Engineer: A tryptophan on a helix is the landmark of this site, on a C-type lectin domain-containing protein from Esox lucius.

The target is: MAGLIIFLLLSAAFSLGDPHWRKSGPHISAYYFTTPNLDVFPYGCLTGPRGCPGEWRQFGSHCVIFDETPRSWADAEFHCQSLGGHLASVHSWLESIFLKALTFDLPLTWIGGTDGGHWSWTDGSGFNYQQWAEGMPNNSISGESCIQMNFGDKHRWNNEGCEKHFASVCSQSD

The starting minibinder, 63 residues long, is: NGEIERLLIEILGGASPENAKLIREILSEIILDAKKKGGSEEEASEKLIKIQKEILEEMKLHQ

This is the structural model for those sequences.
Amino acid sequence: MAGLIIFLLLSAAFSLGDPHWRKSGPHISAYYFTTPNLDVFPYGCLTGPRGCPGEWRQFGSHCVIFDETPRSWADAEFHCQSLGGHLASVHSWLESIFLKALTFDLPLTWIGGTDGGHWSWTDGSGFNYQQWAEGMPNNSISGESCIQMNFGDKHRWNNEGCEKHFASVCSQSD
Amino acid sequence: NGEIERLLIEILGGASPENAKLIREILSEIILDAKKKGGSEEEASEKLIKIQKEILEEMKLHQ
């Protein structure tokens, strides 16, 4: 199945934006026999040339990595900086979906937003997109607030005490 | 003819070239995670369908 799913996605990616791929393909079971070894095949075919080091995953012009180790927001930002990046910023609905896919089990996860009087991203990019959960951000938190993702039934944003420990997502430019 | 194929055709037929590239990156994460964990095909398929439906809903909202 994973090989067949990968084959279907590779076929769509190889459509090259050309409508030729819209023709009916063979039956799903027929594709199963033609699936190549993903480790040899997939880079360049799904997302184009690989621009990210090691285990980092590409999204647009950024390289992104999920770290399950629980850390305070400040320690998570320090960790991301030690890897050459920052806690991730989010600038579109597609990017938010990518981060949810990257975190797999949808744990509460630090991203790079913090409130020092207005919301800002630690990477210095503009705060031009918001995905707050219903009723958030709230003013009941004393002291600094930080943004976590995967909150609530719709896995959106919540403001939370920055000293609490959660997983994190780091991002850097490719 | 499967649900995954039908959703993918609808998504890529409606998406801009720029968004189609990003959508392929999103879907590749689901596949790579399933391969890495050795998870069941059913579990991977369910997550893929769920994400594809979310993408279609957002495309309607941002048209």
């Amino acid at each position: 199945m994973a090989g067949l799913i990968i084959f279907l996605l590779l076929s769509a990616a190889f459509s090259l934006g050309d409508p030729h791929w819209r023709k009916s393909g063979p039956h799903i079971s027929a594709y199963y026999f033609t699936t190549p070894n993903l480790d040899v095949f997939p880079y360049g075919c799904l997302t184009g040339p690989r621009g990210c080091p090691g285990e980092w995953r590409q999204f647009g012009s950024h390289c992104v990595i999920f770290d399950e180790t629980p850390r305070s927001w400040a320690d998570a930002e320090f960790h991301c900086q030690s890897l050459g990046g920052h806690l991730a910023s989010v600038h579109s609905w597609l990017e938010s979906i990518f981060l949810k896919a990257l975190t797999f089990d949808l744990p509460l996860t630090w991203i790079g937003g913090t409130d020092g009087g207005h919301w800002s991203w630690t990477d210095g990019s503009g705060f031009n997109y918001q995905q707050w959960a219903e009723g958030m951000p709230n003013n009941s938190i004393s002291g600094e607030s930080c943004i976590q993702m995967n909150f609530g039934d719709k896995h959106r944003w919540n403001n939370e005490g920055c000293e609490k420990h959660f997983a994190s997502v780091c991002s850097q430019s490719d | 003819n499967g649900e995954i194929e039908r959703l993918l055709i609808e998504i890529l037929g409606g998406a801009s070239p720029e968004n189609a590239k990003l959508i392929r990156e999103i879907l590749s994460e689901i596949i790579l995670d399933a391969k890495k964990k050795g998870g069941s095909e059913e579990e991977a398929s369910e997550k893929l369908i769920k994400i594809q439906k979310e993408i279609l809903e957002e495309m309607k909202l941002h048209q």

Analyst: Binder helix 3 lies against that tryptophan, target W93, while helix 2 covers target F59, L94 and F98. Every structure and binding effect here is inferred by computation, not observed.

Engineer: Binder K47, in helix 3, rests against target F104. Would K47W count as affinity-maturing?

Analyst: Yes, it is predicted to mature affinity, and becomes the current lead. The pose shifts, and the tryptophan contacts target A101, F104 and L106, hydrogen-bonding to the A101 backbone. Its broad ring probably suits this nonpolar patch better than lysine does.

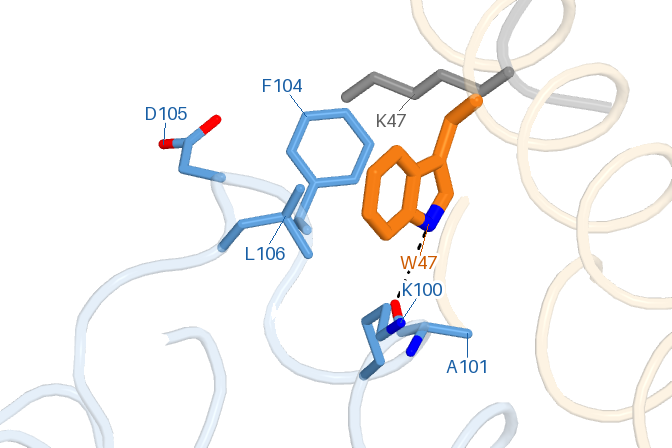
K47W, with the old side chain gray, the new one orange, and target residues including A101, F104 and L106 blue. Only one of the repeated predictions is pictured each time, with dashes for its possible hydrogen bonds; a bond that most other predictions lack is treated as absent in the text.

Engineer: Binder L32, in helix 2, grazes target Y43, R50 and R57. Is L32F affinity-enhancing, affinity-reducing or affinity-neutral?

Analyst: Affinity-reducing, by prediction. The ring meets target R57, but binder E29 loses its hydrogen bond to target Q58, so accommodating the bulk may cost more than it returns.

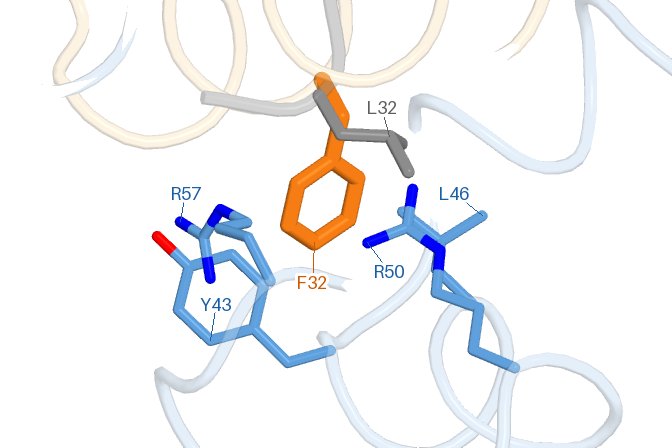
L32F beside target Y43, L46, R50 and R57.

Engineer: Binder E58, in helix 3, lies against target W93 and I97. Say whether E58F raises binding.

Analyst: It doesn't; predicted binding falls sharply. No reliable pose emerges, so there are no contacts to explain why.

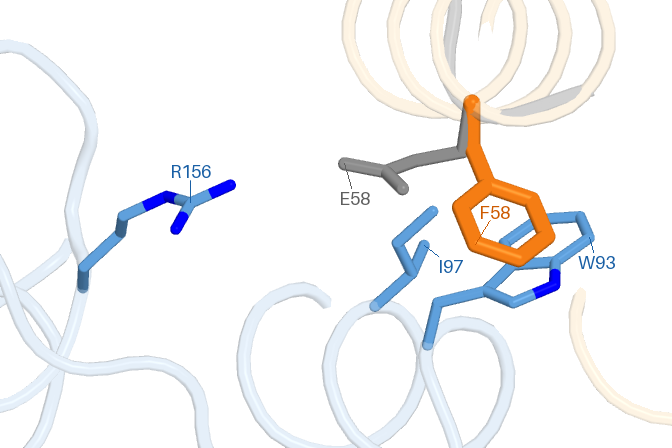
E58F laid onto the earlier pose, near target W93, I97 and R156.

Engineer: Binder I26, in helix 2, sits among target F59, L94 and F98. Would I26D mature affinity?

Analyst: No, it severely erodes predicted affinity, leaving the binder's placement uncertain. Burying a charge in that hydrophobic cluster is probably costly.

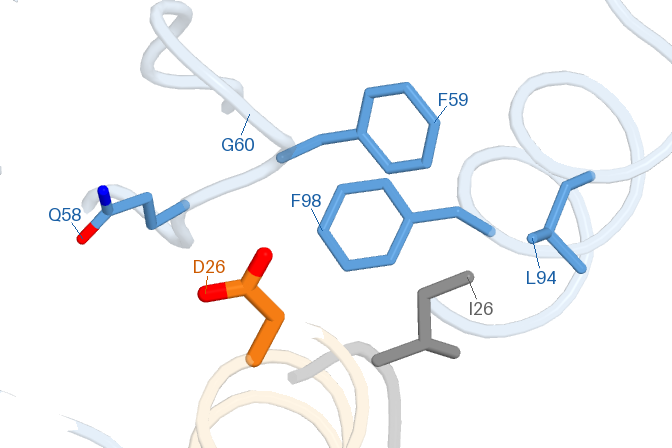
I26D laid onto the earlier pose, near target F59, L94 and F98.

Engineer: Binder E43, in helix 3, just brushes target F104. How would you categorise E43M?

Analyst: Affinity-reducing in the model. Methionine finds no lasting partner, and the shifted pose loses the hydrogen bonds from binder W47 to target A101 and binder E29 to target Q58, which may explain the drop.

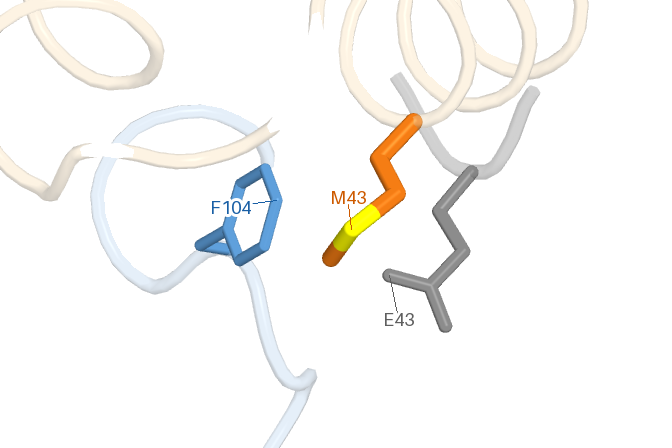
E43M beside target F104.

Engineer: Does E43D, replacing the same glutamate at the edge of target F104, raise binding?

Analyst: It doesn't; computed binding is flat. Aspartate also lacks a stable contact, so keeping the negative charge may be what separates it from methionine.

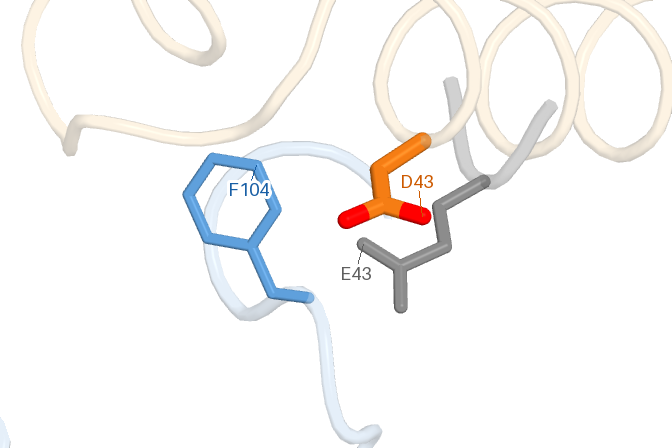
E43D beside target F104.

Engineer: Binder R24, in helix 2, skims target L16. Would R24L be an affinity-maturing substitution?

Analyst: No, predicted affinity stays flat. Leucine reaches target L46 as the pose moves, apparently adding little.

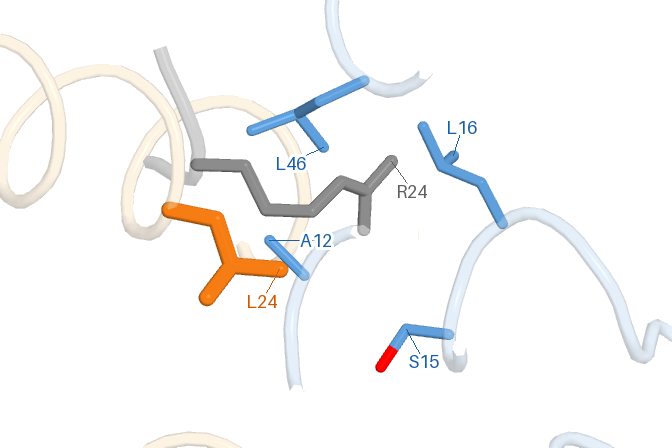
R24L with target A12, S15, L16 and L46.

Engineer: Categorise R24F, which replaces that same arginine near target L16.

Analyst: Predicted to be affinity-reducing. Phenylalanine also meets target L46, but binder E29 loses its hold on target Q58. Leucine preserves that hold, suggesting the larger ring is harder to accommodate.

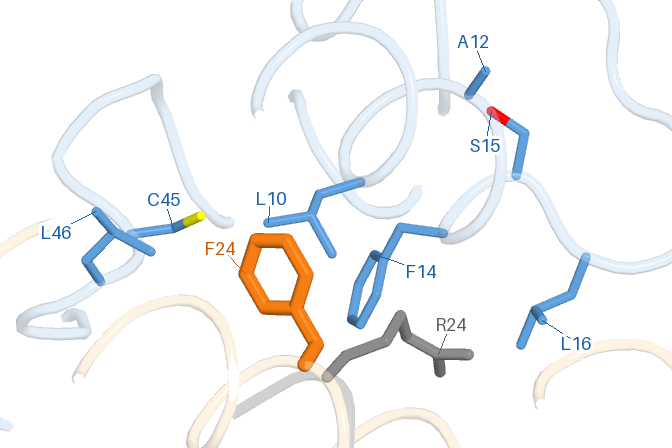
R24F with target residues including F14, L16 and L46.

Engineer: Binder K50, in helix 3, lightly touches target L106. Say whether K50E raises binding.

Analyst: It doesn't; it lowers modelled binding. Glutamate has no consistent partner, and binder I26 leaves target F59 while binder E29 leaves target Q58. The charge reversal may favor a poorer pose, despite a new salt bridge between binder K37 and target D105.

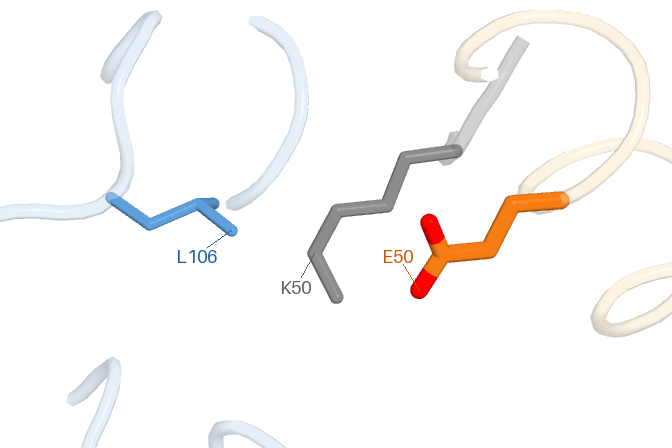
K50E beside target L106.

Engineer: Binder G39, in a loop, makes no lasting contact with the target. Would G39V mature affinity?

Analyst: Yes, predicted affinity matures, and G39V joins K47W in the current lead. Valine settles against target F104, probably adding nonpolar contact without disturbing the rest of the interface.

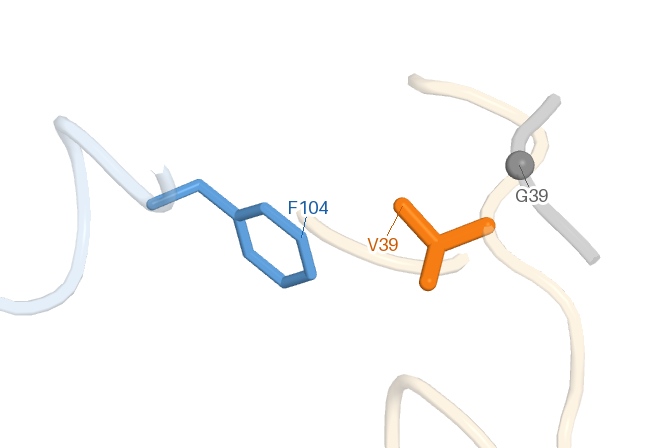
G39V beside target F104.

Engineer: Binder S28, in helix 2, has no stable target partner in this lead. Which category fits S28D?

Analyst: Strongly affinity-reducing, as computed. Aspartate only grazes target Y43 and T47, while the shifted binder brings its K36 close to target R57 and pulls its D33 off target L102. Repulsion and lost packing may both contribute.

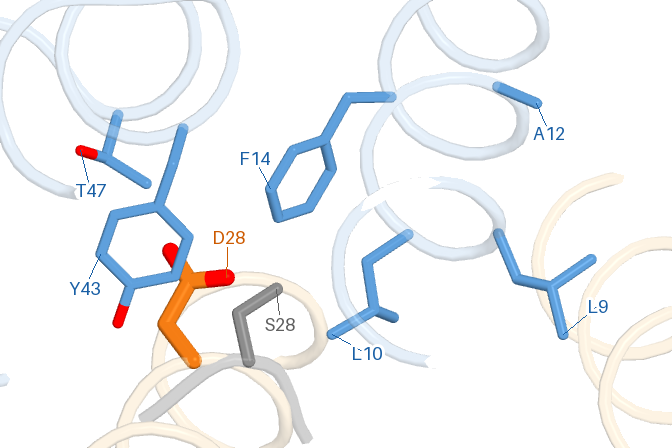
S28D with target residues including F14, Y43 and T47.

Engineer: Back to binder E58, against target W93 and I97. Does E58L raise binding?

Analyst: It doesn't; expected binding drops steeply, again with no dependable pose. Both aromatic and aliphatic replacements fare badly, suggesting that glutamate's charge or polarity matters here.

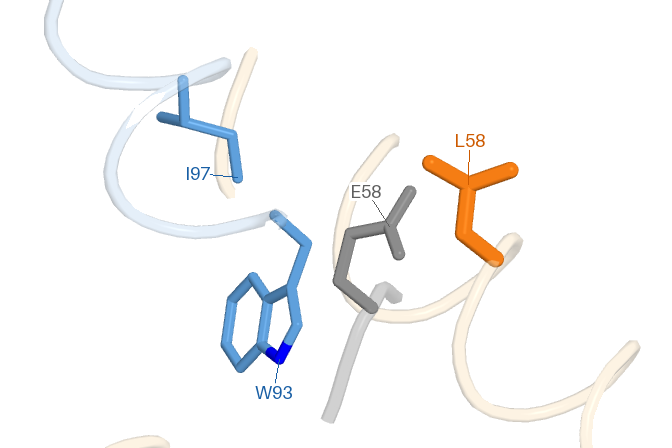
E58L laid onto the earlier pose, near target W93 and I97.

Engineer: Binder E25, in helix 2, just reaches target G60. Would E25Y be considered affinity-maturing?

Analyst: No, modelled affinity stays level. Tyrosine lies against target Q58 and hydrogen-bonds to its backbone, but binder E29 loses packing with target R57 and Q58. Gains and losses across the shifted interface seem to cancel.

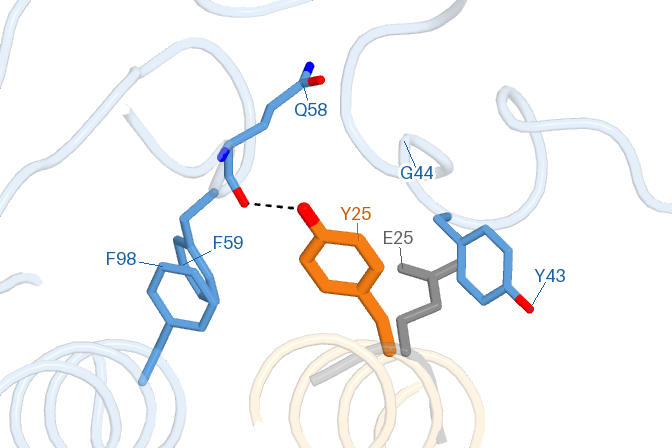
E25Y near target Q58, F59 and F98, with the old binder laid onto the new pose.

Engineer: Binder I9, in helix 1, has no regular contact with the target. Categorise I9M.

Analyst: Affinity-neutral, by prediction. The pose moves and methionine meets target W21, but that contact outside the main site seems worth little.

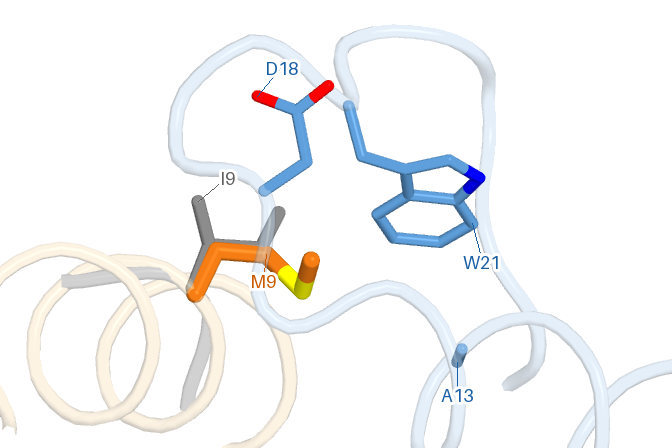
I9M near target A13, D18 and W21, with the old binder laid onto the new pose.

Engineer: Binder W47 contacts target A101, F104 and L106 and hydrogen-bonds to the A101 backbone. Say whether W47V raises binding.

Analyst: It doesn't; this variant is predicted to bind far more weakly. Valine keeps only target F104. Being hydrophobic is apparently not enough without tryptophan's reach or its hydrogen-bond donor.

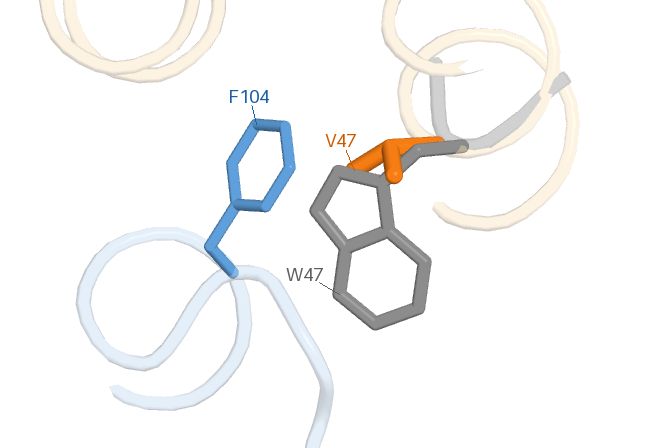
W47V near target F104, with the old binder laid onto the new pose.

Engineer: Binder E41, in helix 3, touches target M1 and L4 and hydrogen-bonds to their backbones. Would E41I mature affinity?

Analyst: No, it erodes computed affinity. Isoleucine rests against target A2 and I6 instead, which probably fails to repay the lost hydrogen bonds.

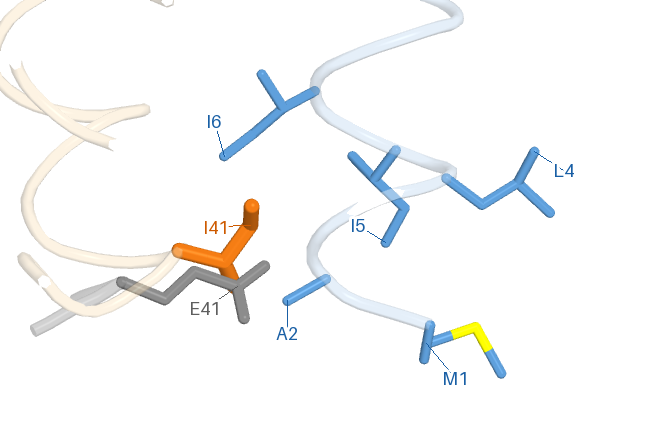
E41I with target M1, A2, L4, I5 and I6.

Engineer: Binder R24 has no steady partner now that the lead carries G39V. How would you categorise R24L in this setting?

Analyst: Again affinity-neutral in the model. Leucine now finds target V40, but binder E41 lets go of target M1, plausibly an even trade.

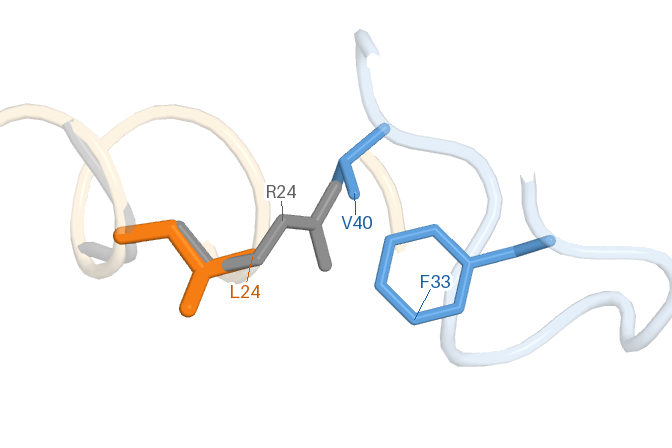
R24L near target F33 and V40, with the old binder laid onto the new pose.

Engineer: Binder D33, in helix 2, sits against target R57 and L102. Does D33Q raise binding?

Analyst: It does, by prediction, and this variant becomes the current lead. Glutamine spans target L102 and F104, and in the shifted pose binder E25 engages target F59 and G60 while binder I26 regains target I97. A longer, uncharged side chain probably suits this nonpolar surface better.

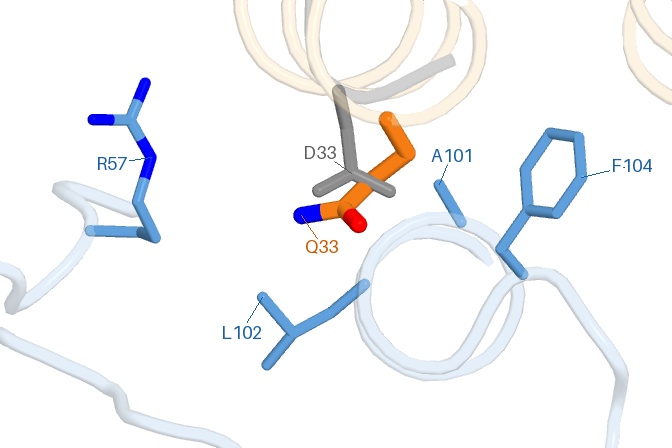
D33Q with target R57, A101, L102 and F104.

Engineer: Which design ranks best overall?

Analyst: The one carrying D33Q, G39V and K47W. It is predicted to bind far better than the start, with a confidently modelled interface.

Its sequence is: NGEIERLLIEILGGASPENAKLIREILSEIILQAKKKGVSEEEASEWLIKIQKEILEEMKLHQ

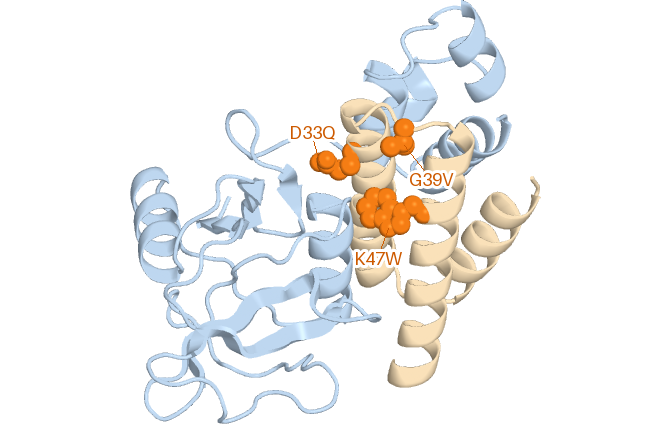
The final complex, with the target pale blue, the binder pale orange, and the side chains changed by D33Q, G39V and K47W as orange spheres.

Engineer: What does this target want from a binder?

Analyst: The predictions favor surrounding target F104 with uncharged binder side chains: a large tryptophan at 47, valine at 39 and glutamine at 33. In the final pose binder W47 retains only target F104, so its earlier hydrogen bond may be dispensable.

They also favor keeping hydrophobic binder I26 against target F59, L94 and F98, and glutamates at binder 58, beside target W93, and binder 41, beside target M1. Binder E29, K37 and E54 supply modelled salt bridges, though no variant tests them directly.

On the binder, they argue against acidic residues at 26, 28 and 50, hydrophobic replacements at 41, 43 and 58, phenylalanine at 24 or 32, and shrinking 47 to valine.